Biochemist: What surface does this antibody Fv cover on its target, a cupin type-2 domain-containing protein from Burkholderiaceae?

Target: MLIQWDDLPQGSAPRPGMSRKTVCGEQMSAMWVETSPATVFDGRLHHHPHEQMLLVIDGTVSVQIEDDVVHAEPGQLVYFRPMSRHAVVGVGPQGARYYELSAPARIDQLPGWVAGSALRY

Starting Fv: VH: EVQLVESGGGLVQPGGSLRLSCAASGFDIRDNLMHWVRQAPGKGLEWVAYIYAQINLKSYADSVKGRFTISADTSKNTAYLQMNSLRAEDTAVYYCARQYVYSDIDFDYWGQGTLVTVSS VL: DIQMTQSPSSLSASVGDRVTITCRASQSGSYPRAWYQQKPGKAPKLLIYSATSLLSGVPSRFSGSRSGTDFTLTISSLQPEDFATYYCQQDDSYELTYTFGQGTKVEIK

Backbone model:
């Protein structure tokens, strides 16, 4: 099945200047994120048992993992171990487009989800 | 109705083994971290281990690493704690508790506990 | 395992009193997230989660707050059923473990 991101609704809790769309499969999920440079990130570290990867397609994404900050460029991949504390803390001057991949699936990212969030602060 | 029922406690000699069970109902253990927490007589709470069965993620307190093994059977909706090489200091009431993965809530449901006594 | 410093270890109070219990993480920058109540012979009961959120069904006289590195459980007007032992809890992302405070016993004066 080919996924057309333009045909999908926004996921839960989008920020101003940000588009988030999530597809959940049986074992994993993918979230497509587009941001403008005006998107504000609160920088709050969170953790969850889901294994996660962030793949940058365009722009630069700044990610804090525990005490370290890394700046990911297009084609680079950021890996988050289960339960590691992390956050996206910023994007470059052109904004960014990136994927967040999760296993198991992050069903709390789907449109209309109201039961709370997998994110623990 | 959410329920957790521990079983398998009893009297055992030092160096012995025991397997505890935590039977869950009213929720799916695949969507939860399943925890064991113990309390020695007259003492405070001590976290022991958890399992997130969906990805077989396990963690143990230092005091039990190498001796205790947590596991789950999702088809029976049950978590287990295999306790080997038991010591007198393992004497406690053992509780199981859940932590729902898709909320920021901590341990909202607990069982009533099962007593493990390790003495010669 | 690192244990949080919970104070006081015990206190005596009368019905109607305001009671405050404090939990402080070690100097690693971790701090508690949850507060539990336990009565003798019973399992612990969650009161506060995520530092400040009251679990549904818990009376509104219970509240949690954070001030710097200190986490506080407050009972605004102590009731007879509130005489119990209270525990705070944190998780640790480096060790992937959980830790409880030593407990605070609240006794009738």
């Amino acid at each position: 099945m080919l996924i057309q991101w333009d045909d999908l609704p926004q996921g839960s809790a989008p920020r101003p200047g940000m588009s988030r769309k999530t597809v959940c499969g049986e074992q994993m999920s993918a979230m497509w994120v587009e941001t403008s440079p005006a998107t504000v990130f609160d920088g709050r570290l969170h953790h969850h048992p889901h294994e996660q990867m962030l793949l940058v397609i365009d722009g630069t994404v700044s990610v804090q993992i525990e005490d370290d900050v890394v700046h990911a460029e297009p084609g680079q991949l950021v890996y988050f171990r289960p339960m590691s504390r992390h956050a996206v803390v910023g994007v470059g001057p052109q904004g960014a487009r990136y994927y967040e991949l999760s296993a198991p699936a992050r069903i709390d990212q789907l449109p209309g989800w109201v039961a709370g969030s997998a994110l623990r602060y | 109705e959410v329920q957790l029922v521990e079983s398998g406690g009893g009297l055992v000699q030092p160096g012995g083994s025991l397997r505890l069970s935590c039977a869950a109902s009213g929720f799916d253990i695949r969507d939860n971290l399943m925890h064991w927490v113990r309390q020695a007589p007259g003492k405070g709470l001590e976290w022991v281990a958890y399992i997130y069965a969906q990805i077989n993620l396990k963690s143990y307190a230092d005091s039990v690493k190498g001796r205790f093994t947590i596991s789950a059977d999702t088809s029976k909706n049950t978590a287990y704690l295999q306790m080997n090489s038991l010591r007198a200091e393992d004497t406690a009431v053992y509780y199981c508790a859940r932590q729902y993965v898709y909320s920021d809530i901590d341990f909202d449901y607990w069982g009533q506990g099962t007593l493990v006594t390790v003495s010669s | 395992d690192i244990q949080m410093t919970q104070s006081p270890s015990s206190l005596s109070a009368s019905v109607g009193d305001r009671v405050t219990i404090t939990c402080r993480a070690s100097q690693s920058g971790s701090y508690p997230r949850a507060w539990y109540q336990q009565k003798p012979g019973k399992a612990p009961k969650l009161l506060i989660y995520s530092a400040t959120s009251l679990l549904s069904g818990v009376p509104s006289r219970f509240s949690g707050s954070r001030s710097g590195t200190d986490f506080t459980l407050t009972i605004s007007s102590l009731q007879p059923e509130d005489f119990a032992t209270y525990y705070c809890q944190q998780d640790d992302s480096y060790e992937l473990t959980y830790t409880f405070g030593q407990g605070t016993k609240v006794e009738i004066k």

Structural biologist: Mostly loops, including the C-terminal tail, with exposed prolines and several arginines. Every structure here is a model, and every binding outcome is predicted from those models rather than measured. Numbering runs sequentially along each chain, and binder residues are marked VH or VL.

Biochemist: What happens with VH V101W, VH Y102L and VL R33T?

Structural biologist: Computed binding drops sharply. Originally, VH V101 rests on target P49 and H50, VH Y102 fits against target H50, I107, D108 and W113, and VL R33 sits by target R120. The variant has no reliable pose. Reshaping CDR-H3 may spoil the fit, but no single mutation can be blamed.

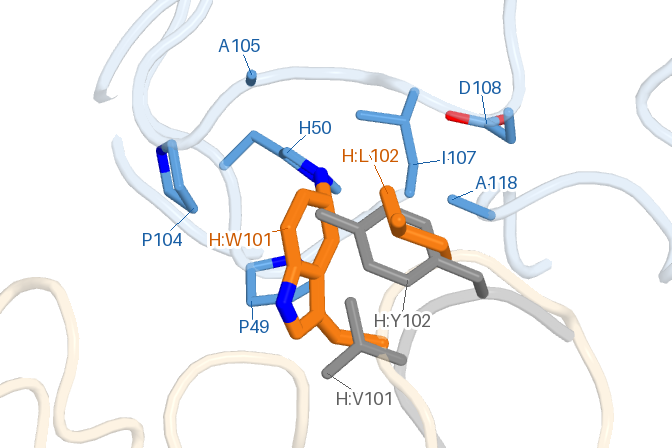
VH Y102L and V101W near target P49, H50 and I107, with old side chains gray, new ones orange and target residues blue. Each close-up shows one of several predicted models, with close polar atoms joined by dashes; the description keeps to bonds found in a majority of the models.

Biochemist: And VH S103Q, in CDR-H3?

Structural biologist: It ranks about level, so the starting design remains the current lead. Either residue makes a backbone-to-backbone hydrogen bond with target S117, which may explain why the side-chain swap is tolerated.

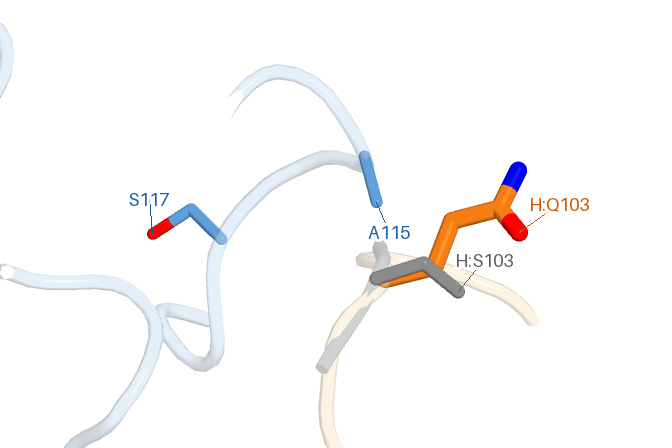
VH S103Q beside target A115 and S117.

Biochemist: What about VH I55Q, in CDR-H2?

Structural biologist: It is predicted to impair binding severely. The isoleucine lies against target P104, while the glutamine variant cannot be placed with confidence. A polar amide is probably a poor partner for that nonpolar ring.

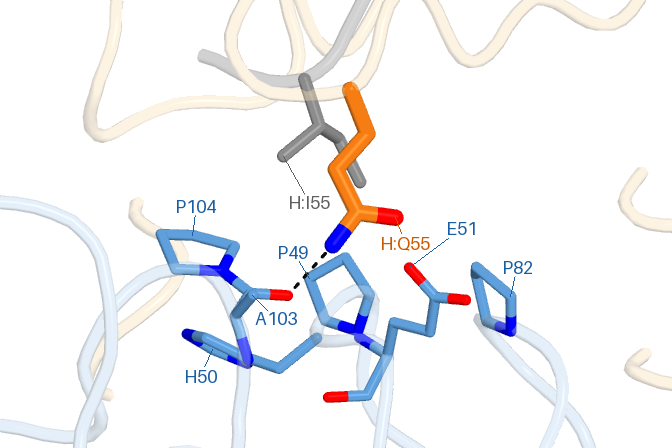
VH I55Q near target P49, P82 and P104.

Biochemist: How does VH Q54R with VH S103E fare?

Structural biologist: It ranks lower. VH Q54 normally touches target P104, and VH S103 bonds to the backbone of target S117. With the variant's pose uncertain, either new charge could be responsible.

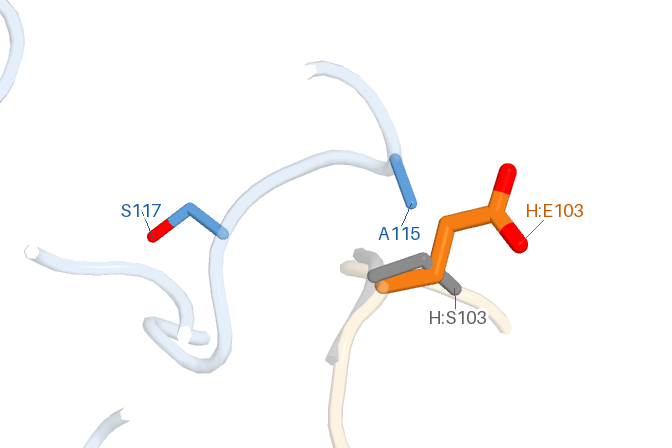
VH S103E beside target A115 and S117.

Biochemist: And VH S103G with VL D91E?

Structural biologist: Computed binding goes up greatly, making this the current lead. In CDR-L3, VL E91 keeps the hydrogen bond to target H47 but switches its salt bridge from target R85 to R120, plausibly through its longer reach. VH G103 keeps the backbone bond to target S117 and may let the loop relax. VH D104 now meets target R120, although VH Y102 and VL S93 lose some contacts. The mutations' contributions cannot be separated.

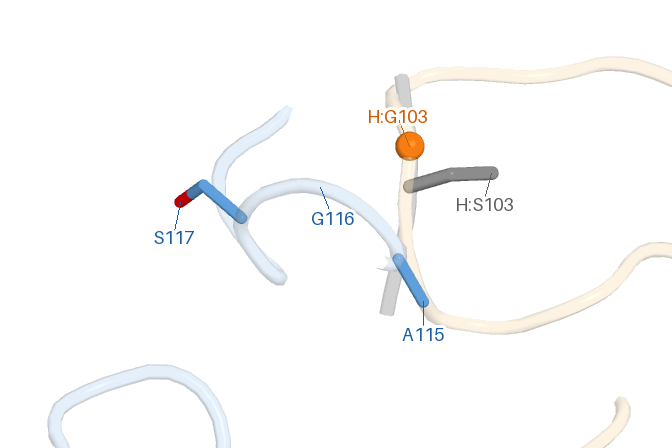
VH S103G alongside target A115, G116 and S117.

Biochemist: What do VH L57Y, VH Q99H and VL Y94R do?

Structural biologist: By the model, that variant is far less likely to bind. In the current lead, VH L57 leans on target P82, VH Q99 grazes target R120, and VL Y94 contacts target E66. Arginine might seem suited to that glutamate, but no dependable complex emerges to show a pairing.

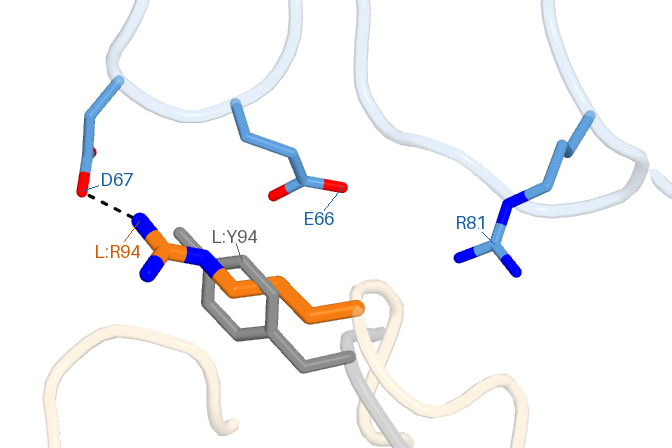
VL Y94R near target E66, D67 and R81.

Biochemist: How about VH I105D with VL Y94F?

Structural biologist: It ranks much lower. VH D105 retains the backbone hydrogen bond to target R120, and VL F94 still lies against target E66, so the contacts don't explain the drop. Crowding another acid between VH D104 and D106 is one possible cost.

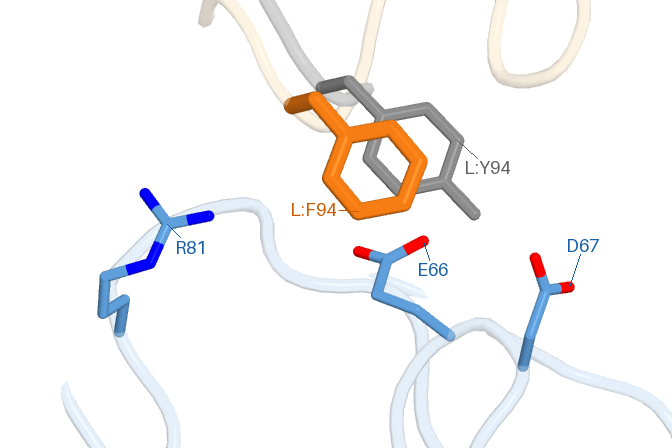
VL Y94F near target E66, D67 and R81.

Biochemist: And VH I55M?

Structural biologist: Computed binding is essentially unchanged, and isoleucine stays. It touches target P82 in the current lead, whereas methionine reaches target P104. Either hydrophobic side chain seems acceptable between these prolines.

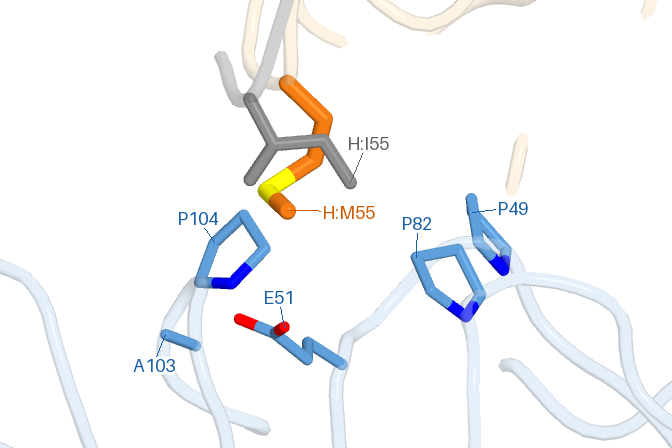
VH I55M near target P82 and P104.

Biochemist: What comes of VH Y102L, VH D106N and VL Y31T?

Structural biologist: They are predicted to impair binding heavily, and no trustworthy pose results. They remove the VH Y102 ring from target I107 and W113, the VH D106 charge that pairs with target R120, and the VL Y31 side chain that hydrogen-bonds to target R85. Any of these losses could contribute.

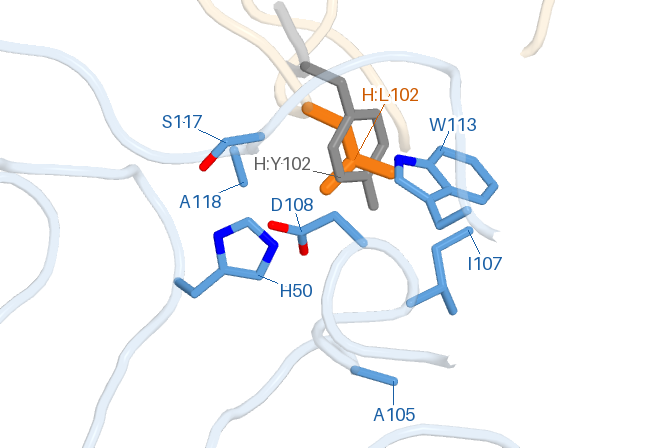
VH Y102L near target I107, D108 and W113.

Biochemist: And VH D104S, VL Y31Q and VL Y98R?

Structural biologist: Computed binding falls steeply. Beforehand, VH D104 contacts target R120, VL Y31 bonds to target R85, and VL Y98 brushes target M83. The new contacts are unresolved, but removing an acid and adding a base plausibly suits this arginine-rich surface poorly.

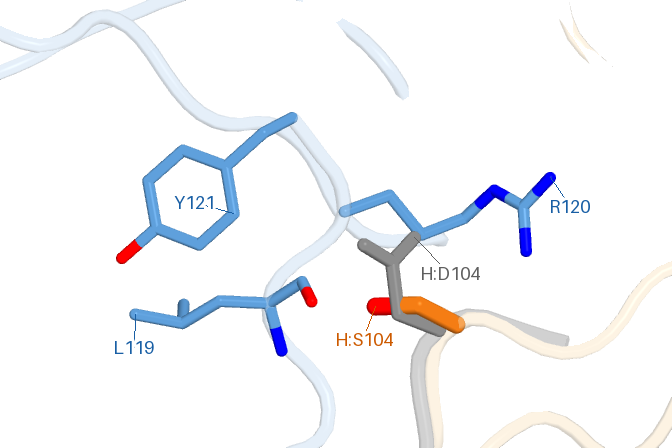
VH D104S, laid onto the earlier design's pose, near target L119, R120 and Y121.

Biochemist: What about VH Y52F, VL Y31N and VL Y98D?

Structural biologist: This variant ranks higher and becomes the current lead. VH F52 covers target P49 and P104 as tyrosine does, suggesting the hydroxyl is dispensable. In CDR-L1, VL N31 gives up target R85 for a hydrogen bond to the backbone of target Y121. VL D98 has no stable contact, though its charge may complement the site. Which mutation drives the gain is unclear.

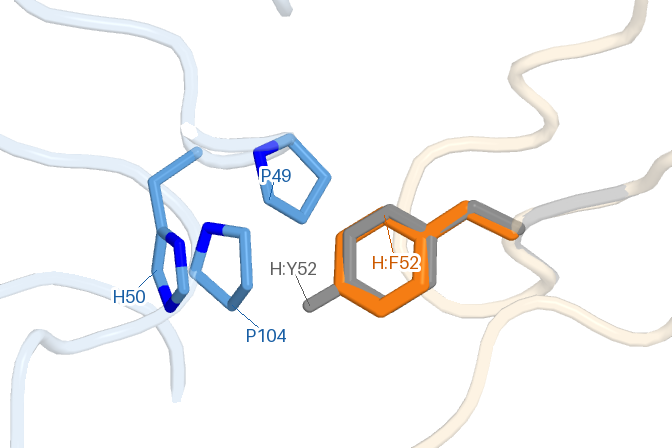
VH Y52F near target P49, H50 and P104.

Biochemist: How does VH I55E do?

Structural biologist: Binding becomes much less likely, by the model. Isoleucine's contact with target P82 gives way to an undetermined pose. Since glutamine also fares badly and methionine is tolerated, this position appears to need a nonpolar side chain.

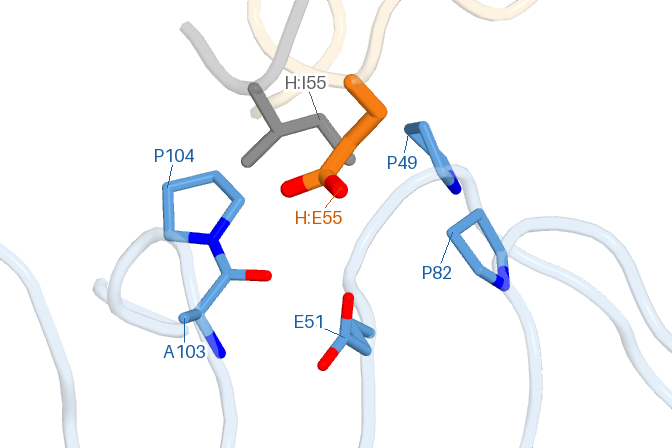
VH I55E near target E51, P82 and P104.

Biochemist: And its neighbor, VH Q54F?

Structural biologist: It ranks far lower. Phenylalanine keeps glutamine's contact with target P104 and adds target Q27, while CDR-H3 gains contacts with target H50. Those contacts don't account for the loss; touching more of the target need not improve a design.

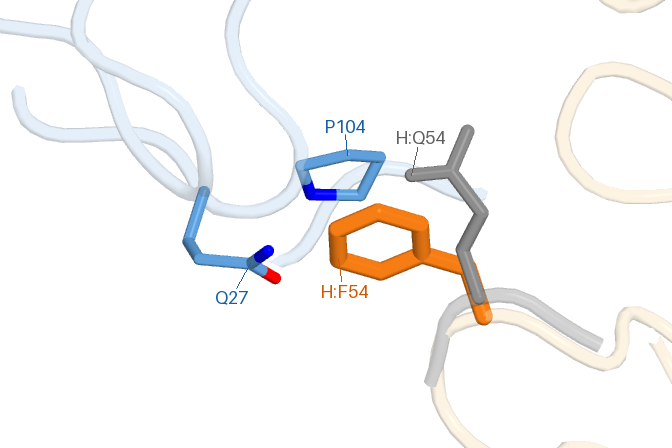
VH Q54F beside target Q27 and P104.

Biochemist: What happens with VH Y102F, VL R33G and VL Y94H?

Structural biologist: Computed binding goes down. VH F102 still sits against target I107 and W113. VL G33 removes a positive charge near target R120 but makes no lasting contact, VL H94 only skims target E66, and VL N31 loses its bond to target Y121. A looser VL interface may outweigh any relief from repulsion.

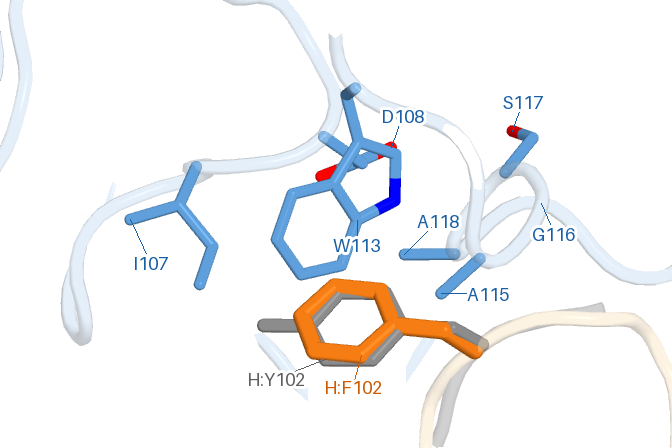
VH Y102F near target I107, D108 and W113.

Biochemist: And VL L96R, in CDR-L3?

Structural biologist: It is predicted to improve binding and joins the current lead. Arginine preserves leucine's contact with target M83 and adds a hydrogen bond to the backbone of target P82. Nearby, VL S93 shifts from target R85 to H47 and M83. These gains apparently outweigh having target R81's positive charge close by.

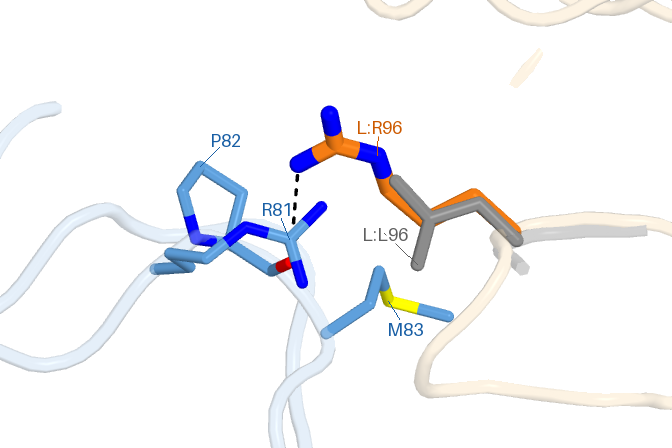
VL L96R beside target R81, P82 and M83.

Biochemist: What about VH I105G with VH D106T?

Structural biologist: The pair ranks lower. VH G105 loses the backbone hydrogen bond to target R120, and VH T106 loses the salt bridge. VH D104 also lets go of that arginine, and VH G103 of target S117. A new backbone bond from VH V101 to target R120 seemingly cannot compensate.

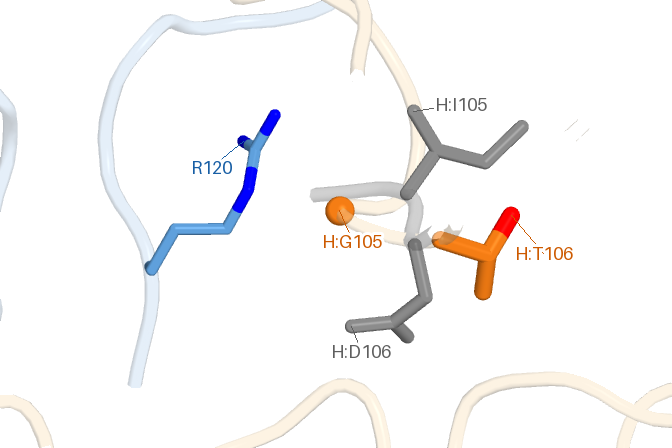
VH I105G and D106T beside target R120.

Biochemist: And VH D106Y, VL R33Y and VL E91I?

Structural biologist: By the model, this variant is far less likely to bind. In the current lead, VH D106 and VL E91 form salt bridges with target R120, and VL R33 bonds to the backbone of target Y121. No convincing pose remains, plausibly because those acids are gone.

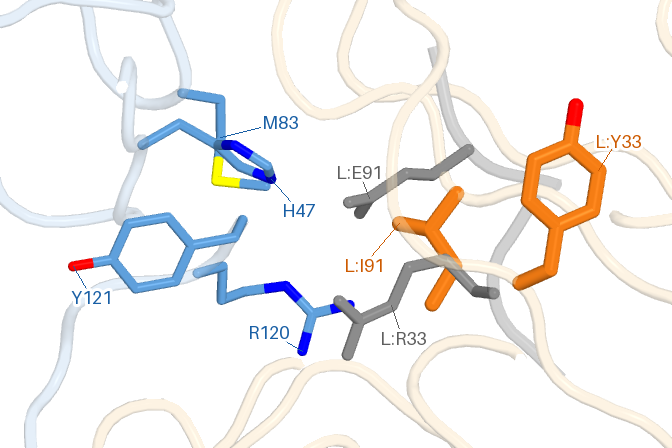
VL E91I and R33Y, laid onto the earlier design's pose, near target H47, R120 and Y121.

Biochemist: Which design comes out best overall?

Structural biologist: The one carrying VH Y52F and S103G with VL Y31N, D91E, L96R and Y98D. It ranks far above the start, and its interface is confidently modeled.

Final Fv: VH: EVQLVESGGGLVQPGGSLRLSCAASGFDIRDNLMHWVRQAPGKGLEWVAYIFAQINLKSYADSVKGRFTISADTSKNTAYLQMNSLRAEDTAVYYCARQYVYGDIDFDYWGQGTLVTVSS VL: DIQMTQSPSSLSASVGDRVTITCRASQSGSNPRAWYQQKPGKAPKLLIYSATSLLSGVPSRFSGSRSGTDFTLTISSLQPEDFATYYCQQEDSYERTDTFGQGTKVEIK

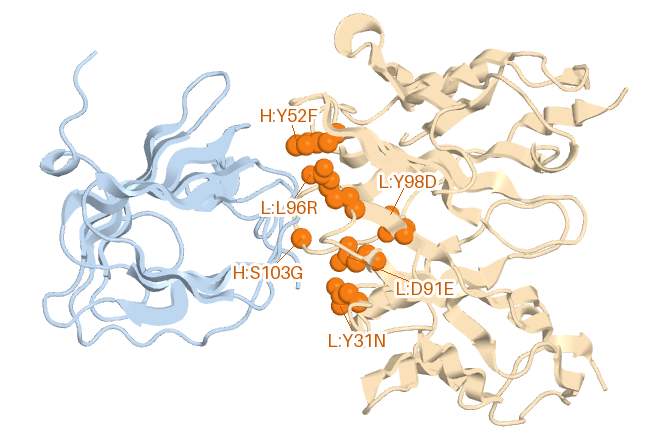
The final complex, with the target pale blue, the binder pale orange and side chains that differ from the start as orange spheres.

Biochemist: So what does this target want from a binder?

Structural biologist: The predictions favor acids around target R120, supplied by VH D104, VH D106 and VL E91, alongside a backbone bond from VH I105. Target P49, P82 and P104 suit nonpolar cover from VH L33, F52, I55 and L57. The best design also keeps aromatic VH Y102 against target I107 and W113, with small VH G103 along the backbone of target S117. Hydrogen-bonding side chains at VL N31 and R96 engage exposed target backbone, though only the arginine's benefit is seen in isolation.

The clearest things to avoid are polar or acidic residues at VH 55 and phenylalanine at VH 54. Variants that remove the acids around target R120, or replace VH Y102 or VL Y94, also rank lower, but that evidence comes entirely from combined mutations.